# A helical minibinder against a CENP-V/GFA domain

The target is a CENP-V/GFA domain-containing protein from leotiomyceta.

Target sequence: MASETTGSCLCGACAYSYAGEPAVKALCYCGPCRRVSGGTNTVNFVIPEEKFTVKKGQTKSYSAQHEYGMTLTIFFCPDCGSTLWKEATAEQFRGVKLIQGGSLDDAKKLNVTIDAEFYAPERASYLAPIENAAQSKDF

Starting binder sequence: NKEEEIEELEKELRALIRQLKYLQWMLTRLIEYLIEELKEGHHDHHHKKKIKRIIKKIEEIIARIIALLKEIAEVEAEIARLRQ

A model of the two together, with the target as the first chain:
């Protein structure tokens, strides 16, 4: 049977789970992702929405415009501010949750192969490209 | 030496294959979205514009896949040549 993976916010008020493996695992270096993470990038596990379940609490959301007419929506804990997942209106991301890797309960779930680095030209100069990951100008 | 060159080409090949898998995923998603949009009962100007945009994206992804397949074939041929 498919495995179940859980994630939560820093304070524990909000939690989710997803079944199975991510369809895509990617880092994104775009400007909005820098601001969302407060670091250089976001770590994104692409999960079909039908495999995603909110387990506890109610997140708050915020929507921002991205290039190509895409709207990026972040879902975060209103108490502690942790970003748990994102959604994007780009056609290929319709109907998926972009799980934020930092919110996973088991840090060992981050010991994975990364498929792609999005907005790779925006990667900070002190970071090296991930070996064998696709290097994309955008997506 | 040949062994080091083959190792570098194999790293490149793995990256190309990952990119191919990602583009195939993207293509599948775009085709699914197109099918859903075509199932709507009417096609006003807004809806038709969206469909044209999706089709353009599909064409772009197919072109990227074709170019990538050519790159993969070239790397595979070079690996085979070096192993002779």
């Amino acid at each position: 049977m498919a495995s179940e993976t859980t994630g939560s916010c820093l304070c524990g008020a909000c939690a989710y789970s997803y079944a199975g493996e991510p369809a895509v695992k990617a880092l994104c270096y775009c400007g909005p992702c820098r601001r969302v993470s407060g670091g250089t990038n976001t770590v994104n596990f692409v999960i079909p929405e039908e495999k995603f379940t909110v387990k506890k609490g109610q997140t708050k959301s915020y929507s921002a415009q991205h290039e190509y007419g895409m709207t990026l929506t972040i879902f975060f804990c209103p108490d502690c501010g942790s970003t748990l997942w994102k959604e994007a209106t780009a056609e290929q991301f319709r109907g998926v949750k972009l799980i934020q890797g930092g919110s996973l309960d088991d840090a060992k779930k981050l010991n994975v192969t990364i498929d792609a680095e999005f907005y790779a030209p925006e990667r900070a100069s002190y970071l090296a490209p991930i070996e064998n990951a696709a290097q994309s100008k955008d997506f | 030496n040949k062994e080091e060159e083959i190792e570098e080409l194999e790293k490149e090949l793995r990256a190309l294959i990952r990119q191919l898998k990602y583009l195939q995923w993207m293509l599948t998603r775009l085709i699914e979205y197109l099918i859903e949009e075509l199932k709507e009962g009417h096609h006003d100007h807004h809806h038709k514009k969206k469909i044209k945009r999706i089709i353009k994206k599909i064409e772009e992804i197919i072109a990227r896949i074709i170019a990538l397949l050519k790159e993969i074939a070239e790397v595979e041929a070079e690996i085979a040549r070096l192993r002779q």

All structures and binding outcomes here are computed predictions, with no measured affinities behind them.

## Along the binder's first helix

We begin with A15M and E36D, both on helix 1. The binder's Ala15 rests against the target's Asn132, and its Glu36 forms a salt bridge with the target's Arg94. Once these changes are introduced, the binder is predicted to be neither tighter nor weaker. Met15 still meets Asn132 and Asp36 keeps the bridge, so the new residues seem to do much the same jobs. The starting design remains the parent, the best so far on which each variant is built.

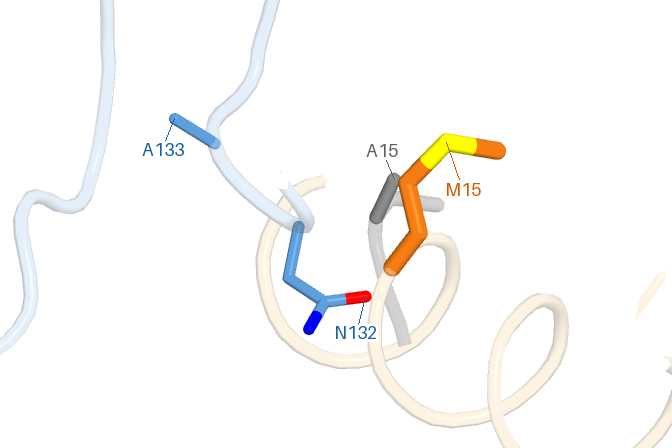
A15M beside Asn132 and Ala133, with the old side chain gray, the new one orange and the target's residues blue. Here and below, any dashes link polar atoms that lie close in one sampled model; the description keeps to bonds found in a majority of the models.

W25F replaces a tryptophan that lies against the target's Ala23, Val24, Val46, Gln92 and Phe93. With this variant, binding is expected to stay level with the parent. Phe25 keeps the first three partners and trades Gln92 and Phe93 for Val96, suggesting that either ring can cover this nonpolar patch. The change is not kept.

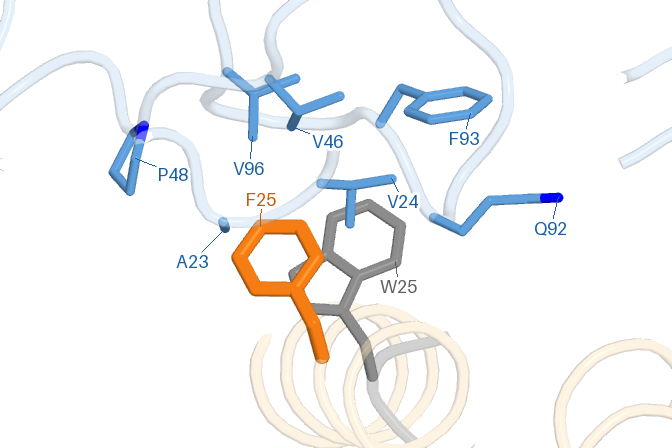
W25F among the target's Ala23, Val24, Val46, Pro48, Gln92, Phe93 and Val96.

M26F and Y33F come together. The binder's Met26 touches the target's Gln92, while Tyr33 lies along the target's Glu91 and Arg94. Predicted affinity improves, and this variant becomes the parent. Phe26 now reaches the target's Phe139 as well, and Phe33 keeps the tyrosine's partners. The added aromatic packing is a plausible reason, but we cannot divide the credit between the changes.

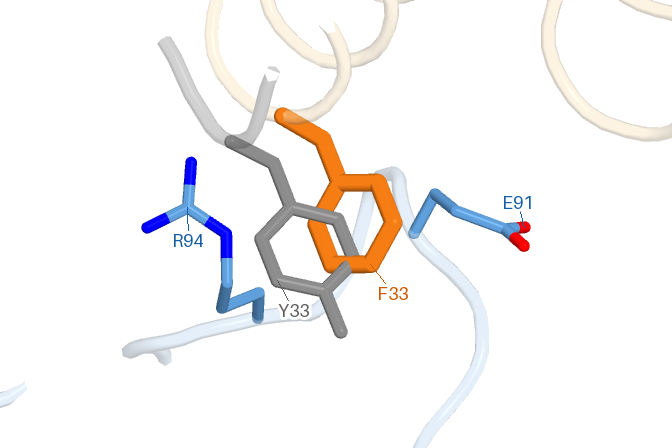
Y33F next to the target's Glu91 and Arg94.

## Around the target's Phe139

The next variant combines Y22R, F26Y and E32D. The binder's Tyr22 sits on the target's Val24, Ala116, Phe118 and Phe139 and hydrogen-bonds to the Phe139 backbone. Phe26 touches Gln92 and Phe139, and Glu32 has no lasting partner. Compared with the parent, the trio produces far looser predicted binding, and no reliable bound arrangement emerges. I suspect the charged arginine on a largely nonpolar surface, though it is not tested alone.

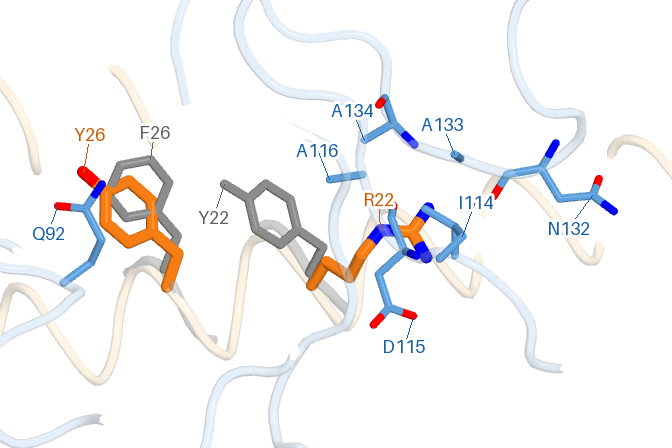
Y22R and F26Y laid onto the parent's pose, with the target's Gln92, Ile114 to Ala116 and Asn132 to Ala134.

F26W enlarges the ring that meets Gln92 and Phe139, while R53H, on helix 2, replaces an arginine salt-bridged to the target's Glu91. With both in place, the binder becomes much weaker in the prediction. Trp26 keeps its neighbors and adds a hydrogen bond to Gln92, but His53 offers Glu91 only a hydrogen bond, and the binder's Arg64 lets go of the target's Ser136. The lost charge pair and the extra bulk may both contribute.

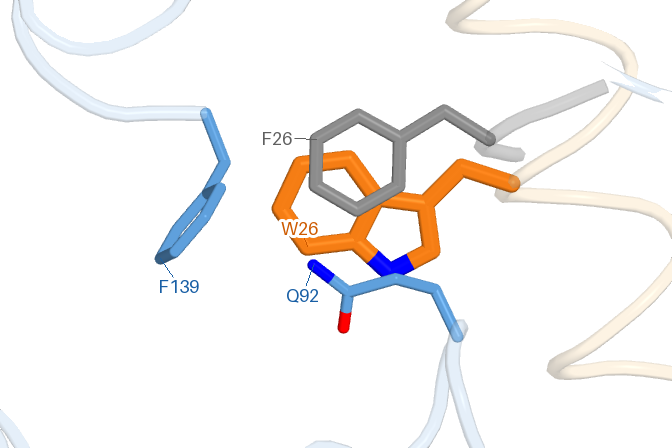
F26W beside the target's Gln92 and Phe139.

## The loop at Glu131 and Asn132

A15E puts an acid where the binder's alanine touches the target's Asn132. Binding is expected to decrease relative to the parent. Glu15 still contacts Asn132, but it also presses against the target's Glu131. Repulsion between the carboxylates is the likely cost, which would fit the tolerance of uncharged methionine earlier.

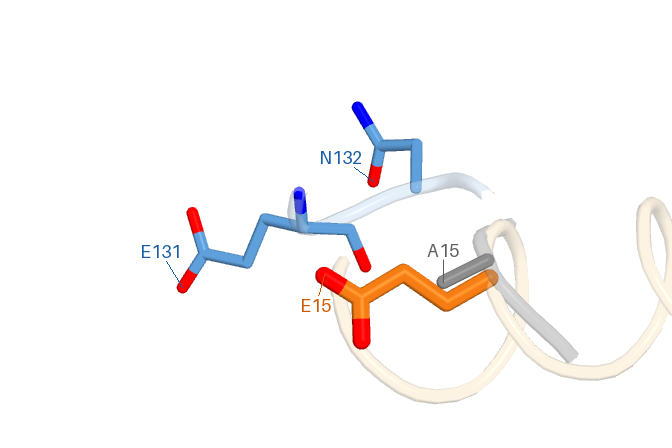
A15E with the target's Glu131 and Asn132.

Next, K11L is paired with F26W. The binder's Lys11 packs against and salt-bridges the target's Glu131, and Phe26 sits by Gln92 and Phe139. Predicted affinity is compromised. Leu11 merely grazes Asn132, leaving Glu131 without that countercharge, while Trp26 finds no new partner. Both Trp26 variants fall behind, but each also loses a salt bridge, so the tryptophan's share is uncertain.

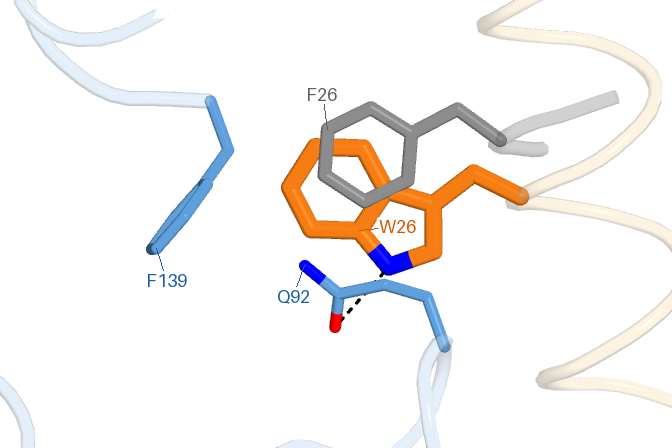
F26W against the target's Gln92 and Phe139.

A15G removes the methyl group that the binder rests on Asn132. Set against the parent, it produces tighter predicted binding and is carried forward. Gly15 hardly meets Asn132, while the binder's Tyr22 gains the target's Ala134. The helix may settle a little differently, but glycine usually destabilizes helices and methionine was tolerated here, so simple crowding is an incomplete explanation.

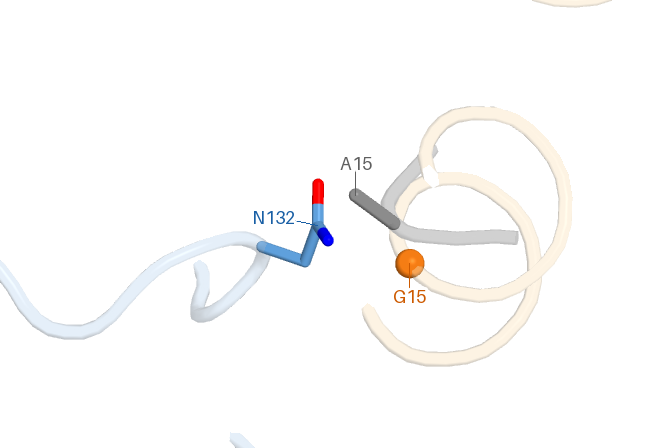
A15G beside the target's Asn132.

## Facing the target's strands

K11H and Y22N alter the lysine paired with the target's Glu131 and the tyrosine that covers Val24, Ala116, Phe118 and Ala134 and bonds to the Phe139 backbone. Once they are introduced, the modelled binder becomes far weaker, with no dependable placement on the target. Histidine is mostly neutral, and asparagine is too small and polar to cover that surface, so either could matter. Still, both variants that fail to settle have lost the ring at position 22.

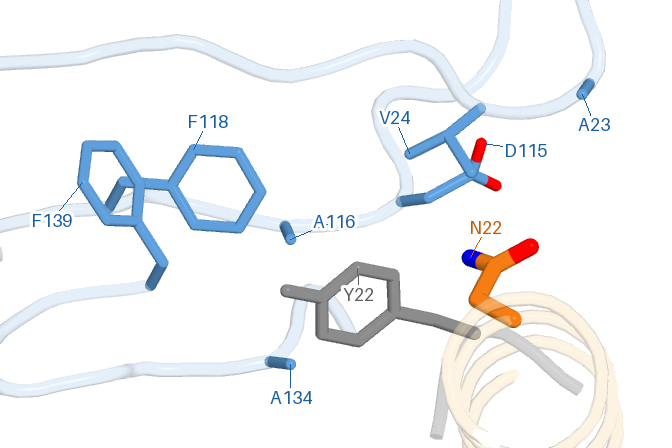
Y22N with the target's Ala23, Val24, Asp115, Ala116, Phe118, Ala134 and Phe139.

W25I is tried with R64K. The binder's Trp25 spans the target's Ala23, Val24, Val46, Gln92 and Phe93, and Arg64 on helix 2 hydrogen-bonds to Ser136. Binding is expected to fall below the parent's. The binder adopts another pose, in which Ile25 touches only Gln92 and Lys64 comes near a like charge, the target's Lys25. Since phenylalanine was tolerated, position 25 may need a broad ring beyond mere hydrophobicity, although R64K clouds the comparison.

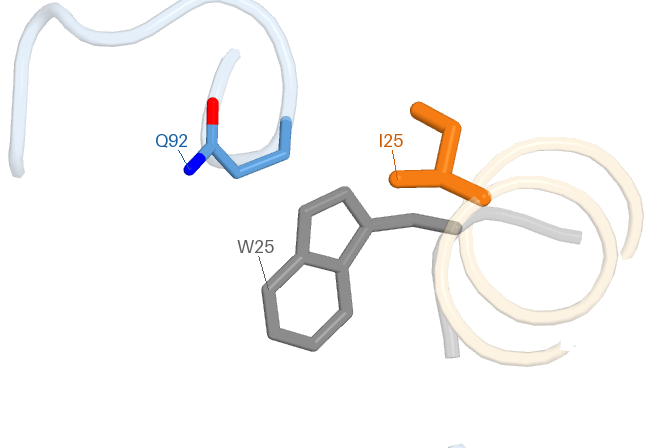
W25I near the target's Gln92, with the old binder laid onto the new pose.

Now W25F and E36D return, joined by I54A. Trp25 covers the same patch, Glu36 only brushes the target's Arg94 in this parent, and Ile54 on helix 2 leans on the target's Glu91. Predicted affinity is improved, and all three changes are kept. Phe25 sits on Ala23, Val24, Val46 and Val96, Asp36 bridges to Arg94, and Ala54 still touches Glu91.

The neighboring Phe26 gains the target's Phe93 and Phe118, perhaps because the smaller side chains let it nestle closer, while Tyr22 loses its bond to the Phe139 backbone. W25F and E36D each appeared in a neutral variant earlier, so the gain could come from I54A, the combination or the different parent.

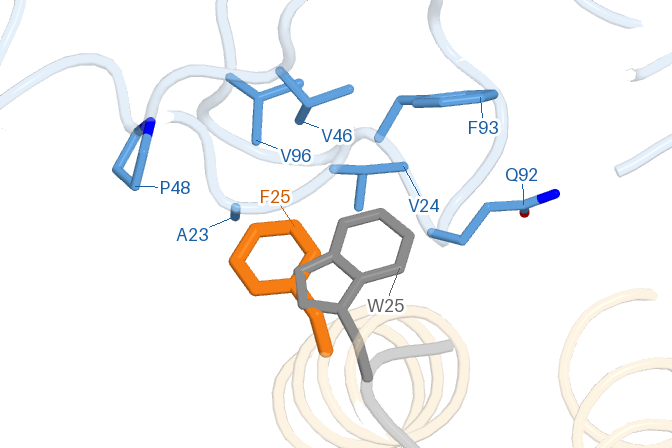
W25F with the target's Ala23, Val24, Val46, Pro48, Gln92, Phe93 and Val96.

## The Glu91 to Arg94 loop and the target's tail

K11A and R29N shorten two basic side chains. The binder's Lys11 pairs with the target's Glu131, while Arg29 lies against Gln92 and hydrogen-bonds to the Arg94 backbone. Relative to the parent, the pair produces looser predicted binding. Ala11 just skims Asn132, and Asn29 touches Gln92 and Arg94 but bonds to the Gln92 backbone instead. New salt bridges, from the binder's Arg18 to Asp115 and Lys57 to Glu91, apparently do not make up for what is lost.

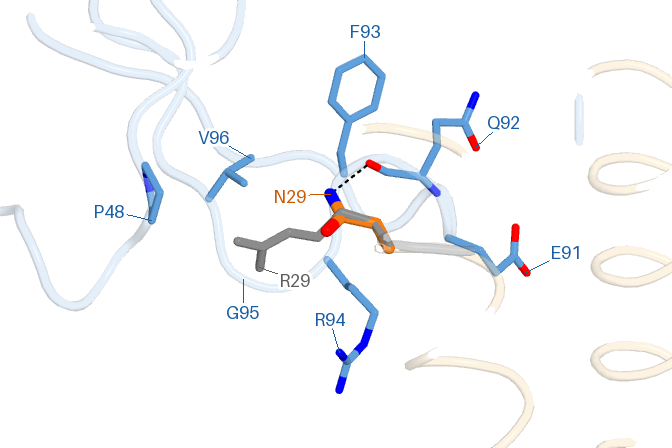
R29N with the target's Pro48 and Glu91 through Val96.

E8A, F33H and K57S are made together. The binder's Glu8 sits near the like-charged Glu131 of the target, and Phe33 lies on Glu91 and Arg94. Lys57, on helix 2, salt-bridges the target's Asp138, packs against Phe139 and bonds to its backbone. With these changes, the binder is predicted to become weaker. It changes pose: His33 now bonds to Ser136, Ser57 only glances off Asn132 and Ala134, and Ala8 has no steady partner. Any relief of repulsion seems outweighed by losing the hold on the loop and tail.

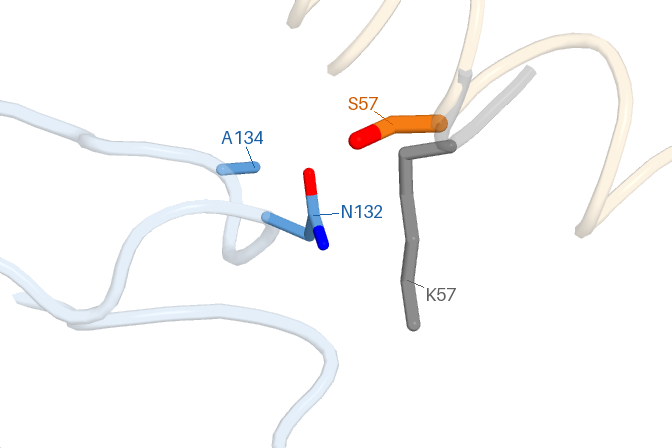
K57S near the target's Asn132 and Ala134, with the old binder laid onto the new pose.

## Where the aromatic side chains meet the target

Y22F removes just the hydroxyl from the binder ring that contacts the target's Val24, Asp115, Ala116, Phe118 and Ala134. Binding is expected to drop sharply relative to the parent. Phe22 keeps all those partners except Asp115, while farther away the binder's Arg53 loses its bond to the Gly69 backbone and Ala54 leaves Glu91. The hydroxyl may help register the binder at the polar edge of the patch, but the contacts do not account for so large a drop.

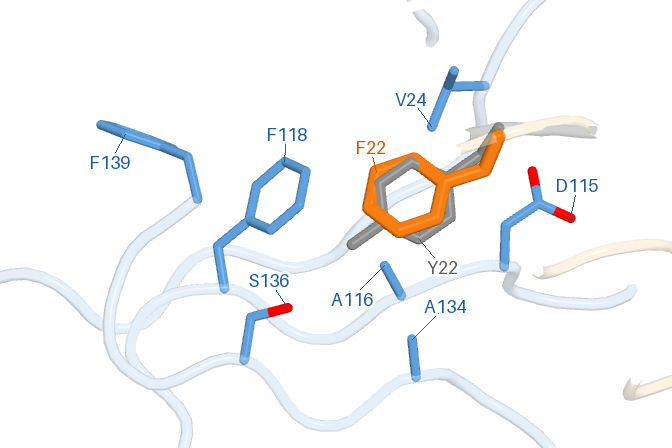
Y22F among the target's Val24, Asp115, Ala116, Phe118, Ala134, Ser136 and Phe139.

R29N comes back with K50A. The binder's Arg29 holds the target's Gln92 and the Arg94 backbone, and Lys50 on helix 2 rests against Glu91. Predicted affinity is compromised. The binder sits differently, with Asn29 bonded to the Phe139 backbone and Ala50 making no lasting contact. Both Asn29 variants do worse, suggesting that arginine's reach matters, though neither isolates it.

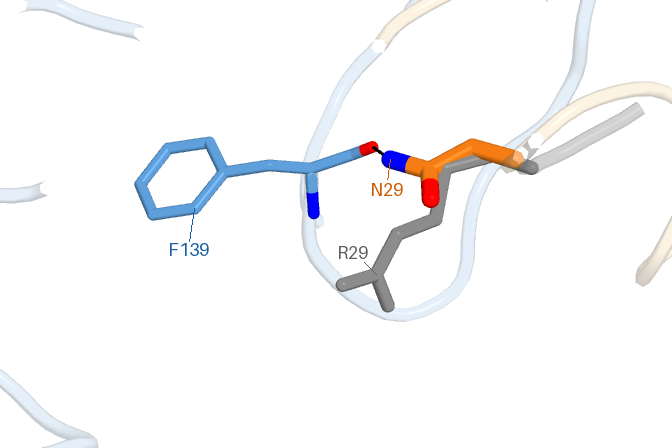
R29N near the target's Phe139, with the old binder laid onto the new pose.

R18Y, F33W and D36Y all place large rings on helix 1. The binder's Arg18 touches the target's Thr113, Phe33 lies along Glu91 and Arg94, and Asp36 pairs with Arg94. Compared with the parent, they produce much looser predicted binding. Tyr18 contacts Asp115 and Asn132 instead, Trp33 keeps only Arg94, and Tyr36 finds no stable partner. Bulky rings seem poor replacements along these charged edges, although the blame cannot be apportioned.

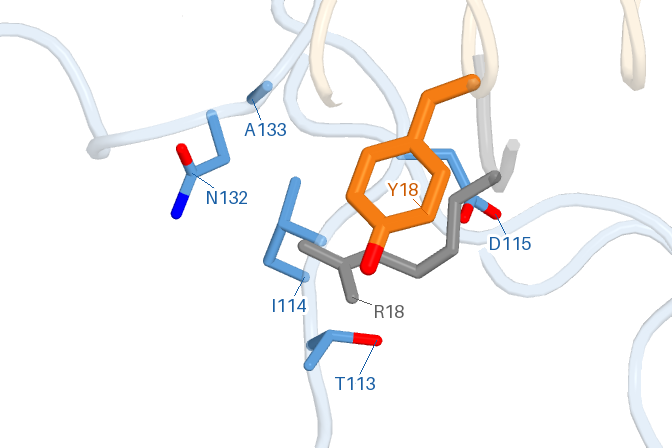
R18Y with the target's Thr113, Ile114, Asp115, Asn132 and Ala133.

## What this target wants

The best design carries A15G, W25F, M26F, Y33F, E36D and I54A. It is predicted to bind far better than the start, and its interface is modelled with confidence.

Final binder sequence: NKEEEIEELEKELRGLIRQLKYLQFFLTRLIEFLIDELKEGHHDHHHKKKIKRAIKKIEEIIARIIALLKEIAEVEAEIARLRQ

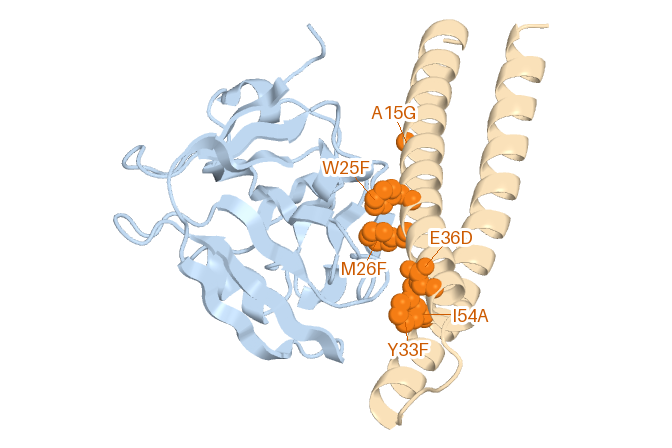
The final complex, with the target pale blue, the binder pale orange and the side chains that differ from the start as orange spheres.

The predictions favor an aromatic core on helix 1. Binder position 22 wants tyrosine over the target's Val24, Ala116, Phe118 and Ala134, where even phenylalanine fares badly. Position 25 suits phenylalanine or tryptophan against Ala23, Val24 and Val46. The best design also has phenylalanine at 26, among Gln92, Phe93, Phe118 and Phe139, and at 33, along Glu91 and Arg94.

Around that core, they favor complementary charges: the binder's Lys11 with the target's Glu131, Asp36 with Arg94, Arg53 with Glu91 and Lys57 with Asp138, plus Arg29 reaching the Arg94 backbone. These preferences are less certain because they come from combined changes. Glycine does best among the residues tried at 15.

The predictions argue most directly against an acid at 15 or losing the hydroxyl at 22. More tentatively, they disfavor shortening the basic side chains, giving up the ring at 25, or putting larger rings at 26 and 33.